User: The target is a PTS EIIA type-2 domain-containing protein.

Target sequence: MLVDYLNDQNIHICDSVADWQQAITLSGDPLLKQGIITQRYIDEIIAEHGRTGPYYVLAPGVAMPHSRPENGSVGVGLSLLVIKQGVDFGSTDNDPVKVIFFLAAKDADSHISLISSLAELLDEEENIDLLATGNRETILEVINRY

Starting minibinder: NRLVKLFLRFIYALAVDEVGNKEVLKRLVDKAIDGVDNGEDLEDVFNRLYEAFKKEIPDPEHNALFKELTDGGIEFAKR

Predicted starting complex, target first:
Amino acid sequence: MLVDYLNDQNIHICDSVADWQQAITLSGDPLLKQGIITQRYIDEIIAEHGRTGPYYVLAPGVAMPHSRPENGSVGVGLSLLVIKQGVDFGSTDNDPVKVIFFLAAKDADSHISLISSLAELLDEEENIDLLATGNRETILEVINRY
Amino acid sequence: NRLVKLFLRFIYALAVDEVGNKEVLKRLVDKAIDGVDNGEDLEDVFNRLYEAFKKEIPDPEHNALFKELTDGGIEFAKR
């Protein structure tokens, strides 16, 4: 259930960001403050994007930043950042990104559980639009269905 | 089935992060997506993907990851 991982402390809405690096940093910050990840975990996502491109941008308007647990994840966590104006991650088919699900997991089973719930939510394109344009109450209502 | 194809893209992203081999992984996952588009049995699609991963990237630790990901896909497809 997504509600096991997403709450008022790790759902944030902003108007804009300077670049995709800031988007990753801001989306990871709630998990960093909770001690679920380290700064290195965030830094390695940015570095890997520089090497291989935006491998975690998987659907129009949606990014799912993540890294290997050994880069600094000690638990399972999820945060949601909505950027109303969107930001380009360098993905030809999926930019601009407005909805960012930052993932932290400790093993493959944790990853599979998280992405299963996310896939069900993201399967409905109207959900992406609701997350991108809605207020906090609308976002929570969408998340609570999954 | 759009939902299963999205799950296959998640498998790609997780595998690239762990394994690298971006071009090989993309080719194999794209073939699995083609199988979904062609109406193939979904369990067969994931099983063939696992065997293709194992053949192209024959490392025991990576094979364990591939097995978990594709088994997860089969369970997901049954929902």

Expert: All structures and outcomes here are computed, not measured.

User: Does Leu3→Lys, in the binder's first helix, sacrifice binding strength?

Expert: No, predicted strength improves greatly, and this mutant becomes the reference, the best design so far and the base for further substitutions. Leu3 rests against target Ala119 and Asp123. Lys3 gives up Ala119 but stays against Asp123, hydrogen-bonding to it through the binder's backbone. A positive side chain probably suits this acidic neighbourhood better than a hydrophobic one.

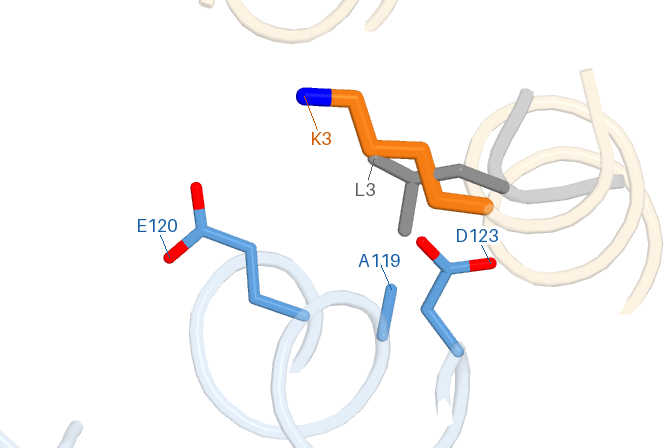
Leu3→Lys beside target Ala119, Glu120 and Asp123, with the old side chain gray, the new one orange and target residues blue. The close-ups each come from a single predicted structure, whose polar contacts are dashed; the description keeps to bonds found in a majority of the models.

User: Is binding gained or reduced with Phe10→Ser?

Expert: Reduced, by prediction, so Phe10 stays. Its ring reaches from the first helix into a hydrophobic patch of target Met64, Ile115, Leu118 and Ala119. Small, polar serine touches only Ile115, probably leaving the patch poorly covered.

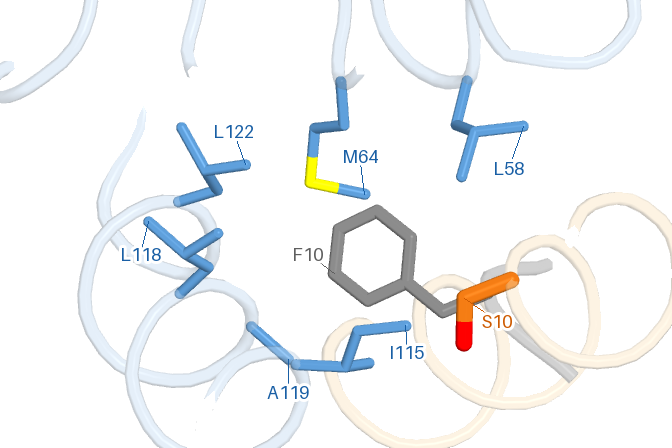
Phe10→Ser with target Met64, Ile115, Leu118 and Ala119.

User: Is this binder improved by Arg9→Trp/Ala13→Glu?

Expert: It appears not; modelled binding worsens sharply, and both are dropped. Trp9 keeps arginine's contact with target Leu58 and adds Tyr56 and His66. Glu13 meets target Tyr55 and His66, replacing alanine's backbone hydrogen bond to His66 with a side-chain one. The added contacts don't explain the loss, though crowding or a partly buried charge might.

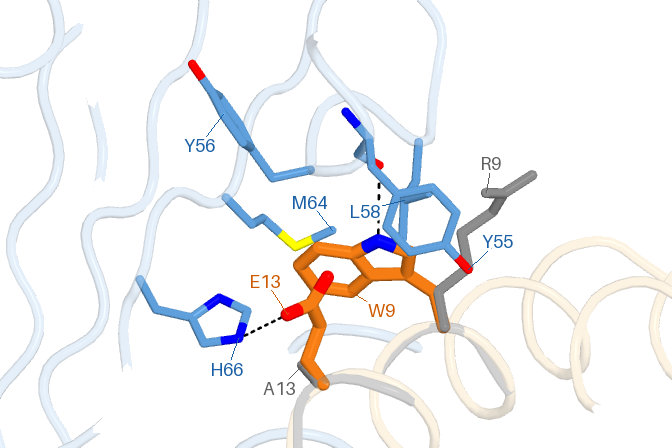
Arg9→Trp/Ala13→Glu near target Tyr55, Tyr56, Leu58 and His66, with the old binder laid onto the new pose.

User: Up, down or flat: how does Asp17→Leu/Lys22→Arg affect binding?

Expert: Up, in the prediction, making this the reference. Leu17 loses aspartate's hydrogen bond to the backbone of target Arg68, but still lies along His66, Ser67 and Arg68 and now reaches Glu48 and Tyr55. In the second helix, Arg22 keeps lysine's packing and hydrogen bond with target Thr52. Removing a negative charge near target Glu48 may help, but neither substitution is tested alone.

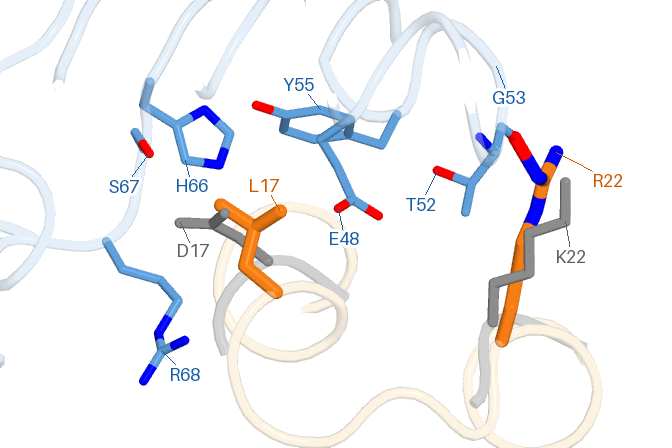
Asp17→Leu/Lys22→Arg with target Glu48, Thr52, Tyr55, His66 and Arg68.

User: Does the Ala13→Gly mutant outperform the reference?

Expert: No, it is predicted to underperform, so Ala13 remains. The backbone hydrogen bond to target His66 survives, but binder positions 13 and 9 both lose touch with target Leu58. Alanine's methyl group probably supplies useful packing, and glycine may also loosen the helix.

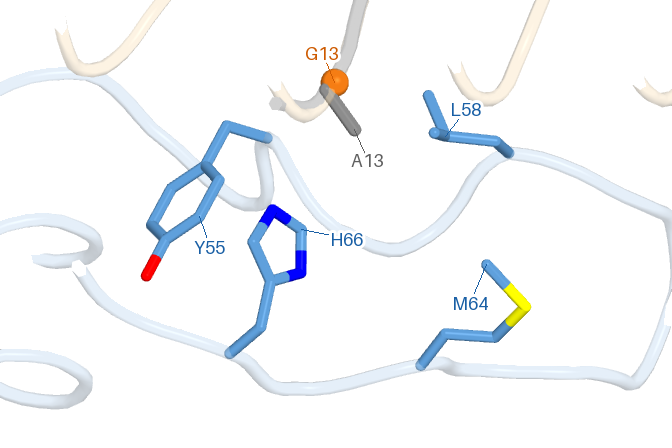
Ala13→Gly beside target Leu58 and His66.

User: How is the thermodynamic favourability of binding affected by Leu14→Phe/Phe76→Leu?

Expert: Computed favourability goes down, and neither is kept. Phe14 touches the same target residues as leucine: His66, His111 and Ile115. In the fourth helix, Leu76 retains target Glu120 but loses the ring's contacts with Ser116 and Ala119. Either that lost packing or the extra bulk at binder position 14 could be responsible.

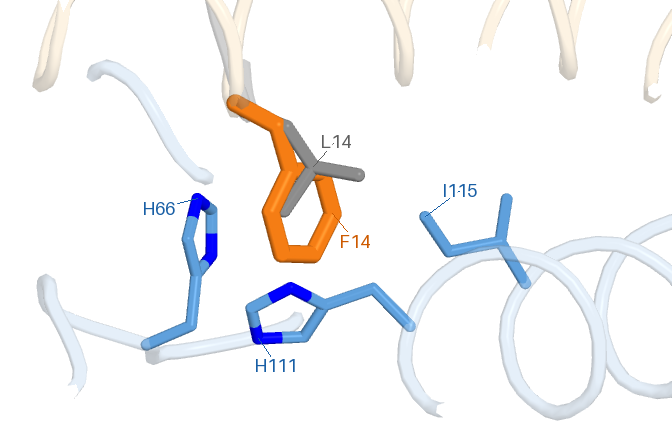
Leu14→Phe among target His66, His111 and Ile115.

User: Does Leu69→Tyr sacrifice binding strength?

Expert: No, predicted strength improves, and Tyr69 joins the reference. Leucine at this fourth-helix position touches only target Ile112. Tyrosine keeps that contact, spreads onto Ala108 and His111, and hydrogen-bonds to His111. A broad ring with a polar tip seems well matched to this partly hydrophobic, partly polar surface.

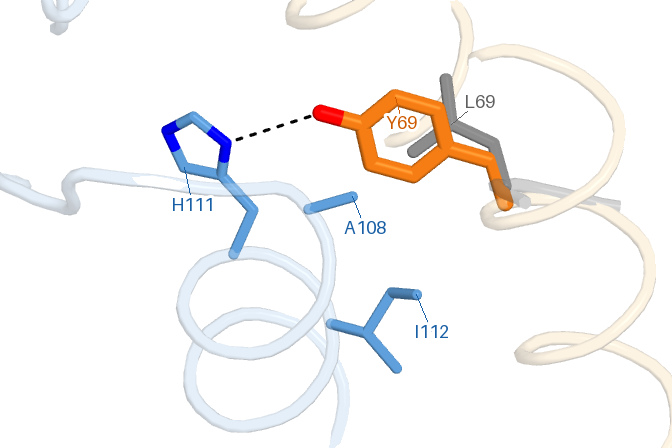
Leu69→Tyr with target Ala108, His111 and Ile112.

User: Is binding gained or reduced with Phe10→Met?

Expert: Neither; modelled binding is about the same, and the reference keeps Phe10. Methionine covers the same hydrophobic target residues and adds Leu58. Taken with the serine mutant, this suggests the site needs nonpolar bulk, though not necessarily a ring.

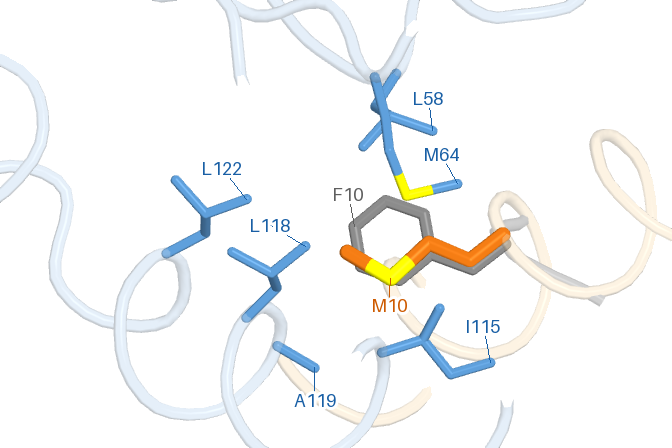
Phe10→Met with target Leu58, Met64, Ile115, Leu118 and Ala119.

User: Is the binder improved by Leu17→Ala?

Expert: It appears not; predicted binding hardly changes, so Leu17 stays. Of leucine's target contacts, alanine retains only Ser67. Binder Val16 picks up target Tyr55, while binder Arg22 trades the salt bridge it makes to target Glu48 in the current reference for a hydrogen bond to Thr52's backbone. Leucine's packing therefore looks dispensable, perhaps because its neighbours compensate.

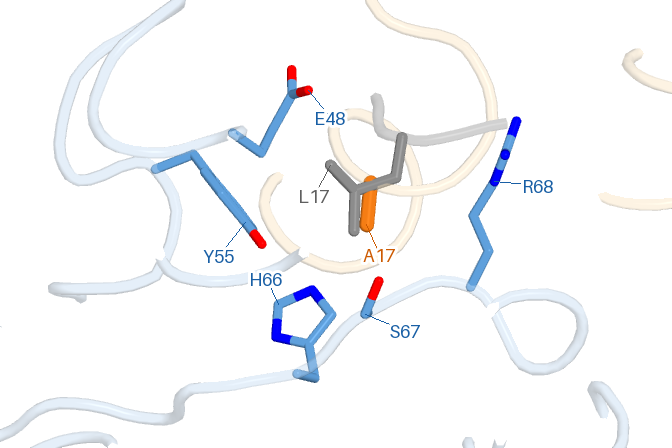
Leu17→Ala near target Glu48, Tyr55 and Ser67.

User: Up, down or flat: what does Arg79→Lys do to binding?

Expert: Flat, as computed, leaving the reference unchanged. Arg79, the binder's last residue, forms a salt bridge with target Glu120, whereas lysine finds no lasting contact. An ion pair at a presumably mobile chain end may be worth little.

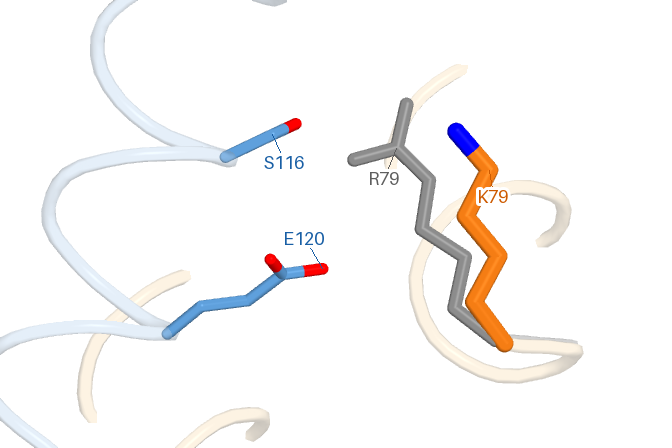
Arg79→Lys near target Ser116 and Glu120.

User: Does Gly72→Val outperform the reference at binding?

Expert: No, it is predicted to underperform by a wide margin and is discarded. Gly72, in the fourth helix, only grazes target Ile112. Valine presses against that residue, but binder Glu68 and Tyr69 lose target Ala108, and Tyr69 loses its hydrogen bond to target His111. The branched side chain probably props the helix away from the target.

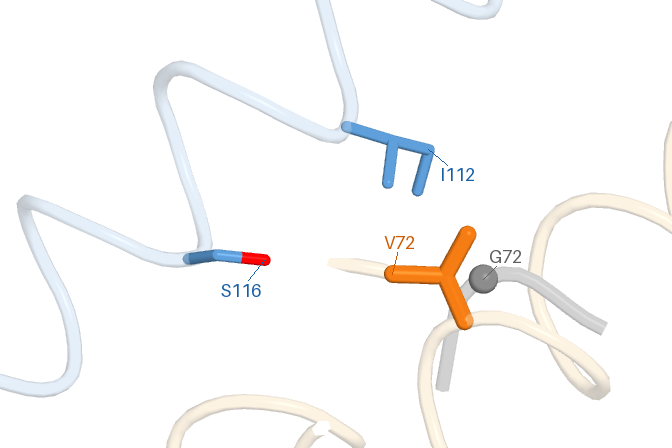
Gly72→Val beside target Ile112 and Ser116.

User: How does Gly72→Met affect the thermodynamic favourability of binding?

Expert: It falls steeply in the model, so Gly72 stays. Methionine also gains packing against target Ile112, while binder Tyr69 loses both its packing and its hydrogen bond with target His111. Since a flexible side chain fares poorly too, the likely problem is lack of room.

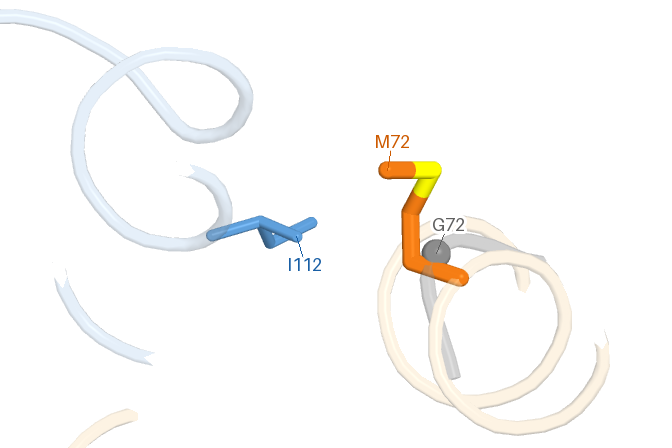
Gly72→Met beside target Ile112.

User: Is binding strength sacrificed with Arg2→Asp/Leu6→Tyr?

Expert: No, expected strength is preserved, though the pair is not adopted. Arg2 hydrogen-bonds to the backbone of target Leu122 and Asp123 and forms a salt bridge with Glu125. Asp2 loses these and puts a like charge near Asp123. Tyr6 extends leucine's contact with target Leu122 to Ala59, Ala119 and Asp123. A gain may offset a loss, or both may matter little.

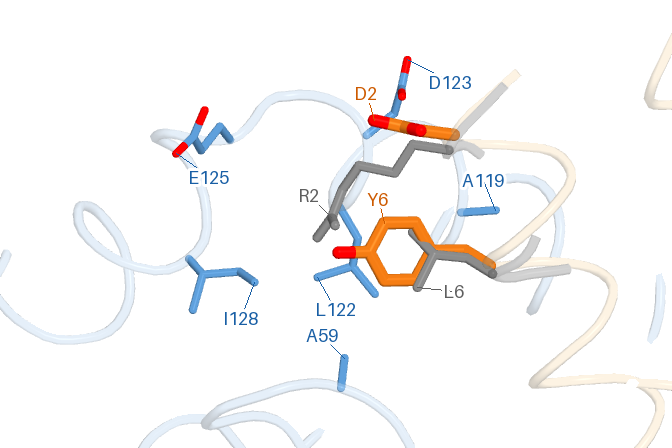
Arg2→Asp/Leu6→Tyr with target Ala59, Ala119, Leu122, Asp123 and Glu125.

User: Is binding gained or reduced with Arg79→Asn?

Expert: Neither; the prediction is essentially unchanged, and the reference stands. Asparagine gives up the salt bridge to target Glu120, which pairs with binder Lys3 instead, possibly compensating. Binder Arg22 also loses its bridge to target Glu48.

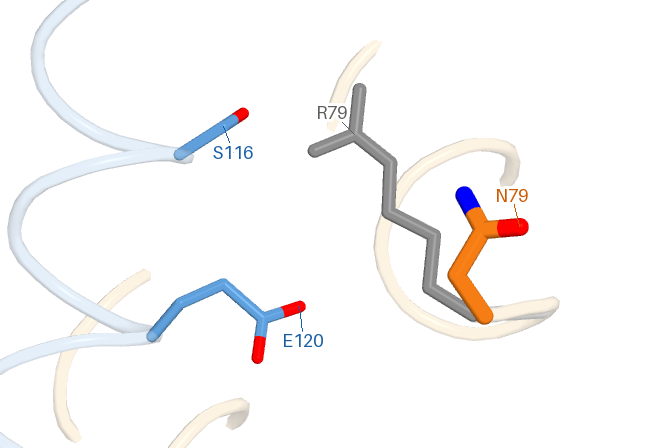
Arg79→Asn near target Ser116 and Glu120.

User: Does Ala13→Gln improve the binder?

Expert: It appears not; computed binding worsens, and alanine is retained. Glutamine keeps target Leu58 and adds Tyr55, but loses the backbone hydrogen bond to His66. Binder Arg9 and Leu17 also lose target Leu58 and His66, respectively. With glycine seemingly too small and glutamine too large, alanine looks the closest fit.

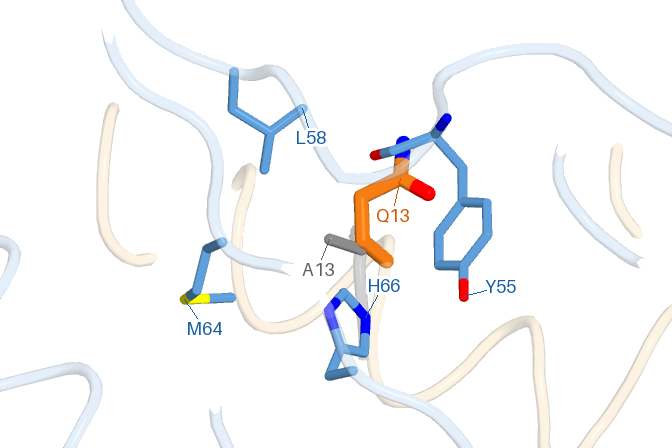
Ala13→Gln with target Tyr55, Leu58 and His66.

User: Is binding up, down or flat with Arg79→Ala?

Expert: Flat, by prediction, so Arg79 remains. Alanine makes no stable contact, and binder Lys3 again takes over the salt bridge to target Glu120. The terminal side chain seems to matter little.

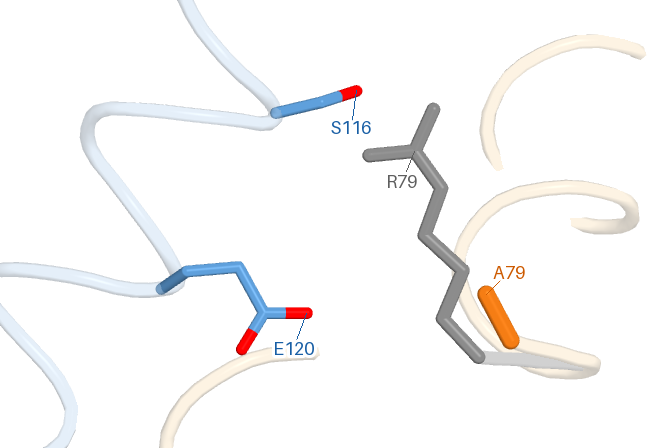
Arg79→Ala near target Ser116 and Glu120.

User: Does Phe10→Met/Leu17→Thr outperform the reference?

Expert: No, they are predicted to perform alike, and the reference is kept. Met10 again covers phenylalanine's patch plus target Leu58. Thr17 holds target Tyr55 and Ser67 but loses Glu48, His66 and Arg68. This agrees with the tolerance each position shows separately.

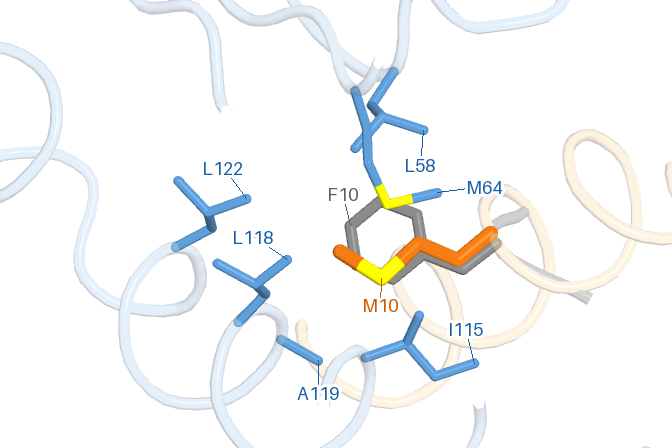
Phe10→Met among target Leu58, Met64, Ile115 and Leu118.

User: Which design is best overall?

Expert: The one carrying Leu3→Lys/Asp17→Leu/Lys22→Arg/Leu69→Tyr. It is predicted to bind far better than the start, and its interface is modelled with confidence.

Final sequence: NRKVKLFLRFIYALAVLEVGNREVLKRLVDKAIDGVDNGEDLEDVFNRLYEAFKKEIPDPEHNALFKEYTDGGIEFAKR

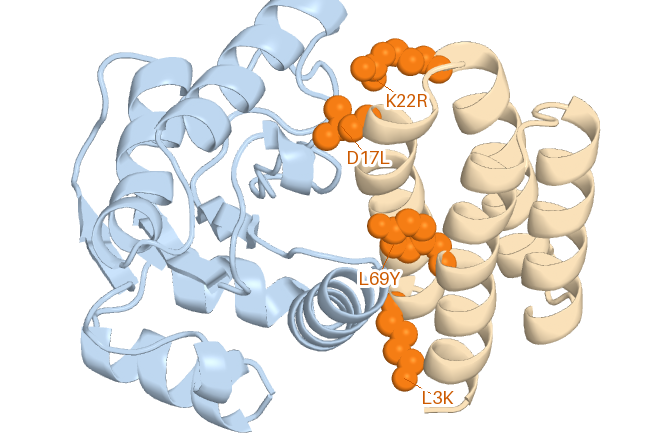
The whole final complex, with the target pale blue, the binder pale orange and side chains that differ from the start as orange spheres.

User: What does this target want from a binder?

Expert: The predictions favour an interface carried by the binder's first and fourth helices. On the first, they favour lysine at position 3 beside target Asp123, phenylalanine or methionine at 10 on the hydrophobic patch around target Met64 and Ile115, and alanine at 13 against target Leu58 and His66. On the fourth, they favour tyrosine at 69 reaching target His111, with glycine at 72 apparently letting the helix sit close.

Leu17 and Arg22 are favoured as a pair, although binder position 17 also accepts smaller neutral residues, and position 79 tolerates every replacement tried. Binder Leu14 and Phe76 are safest kept, since changing them together weakens predicted binding.

The predictions argue against a small polar residue at binder position 10, glycine or a long polar side chain at 13, and especially added bulk at 72, where a new contact appears to cost more valuable ones nearby.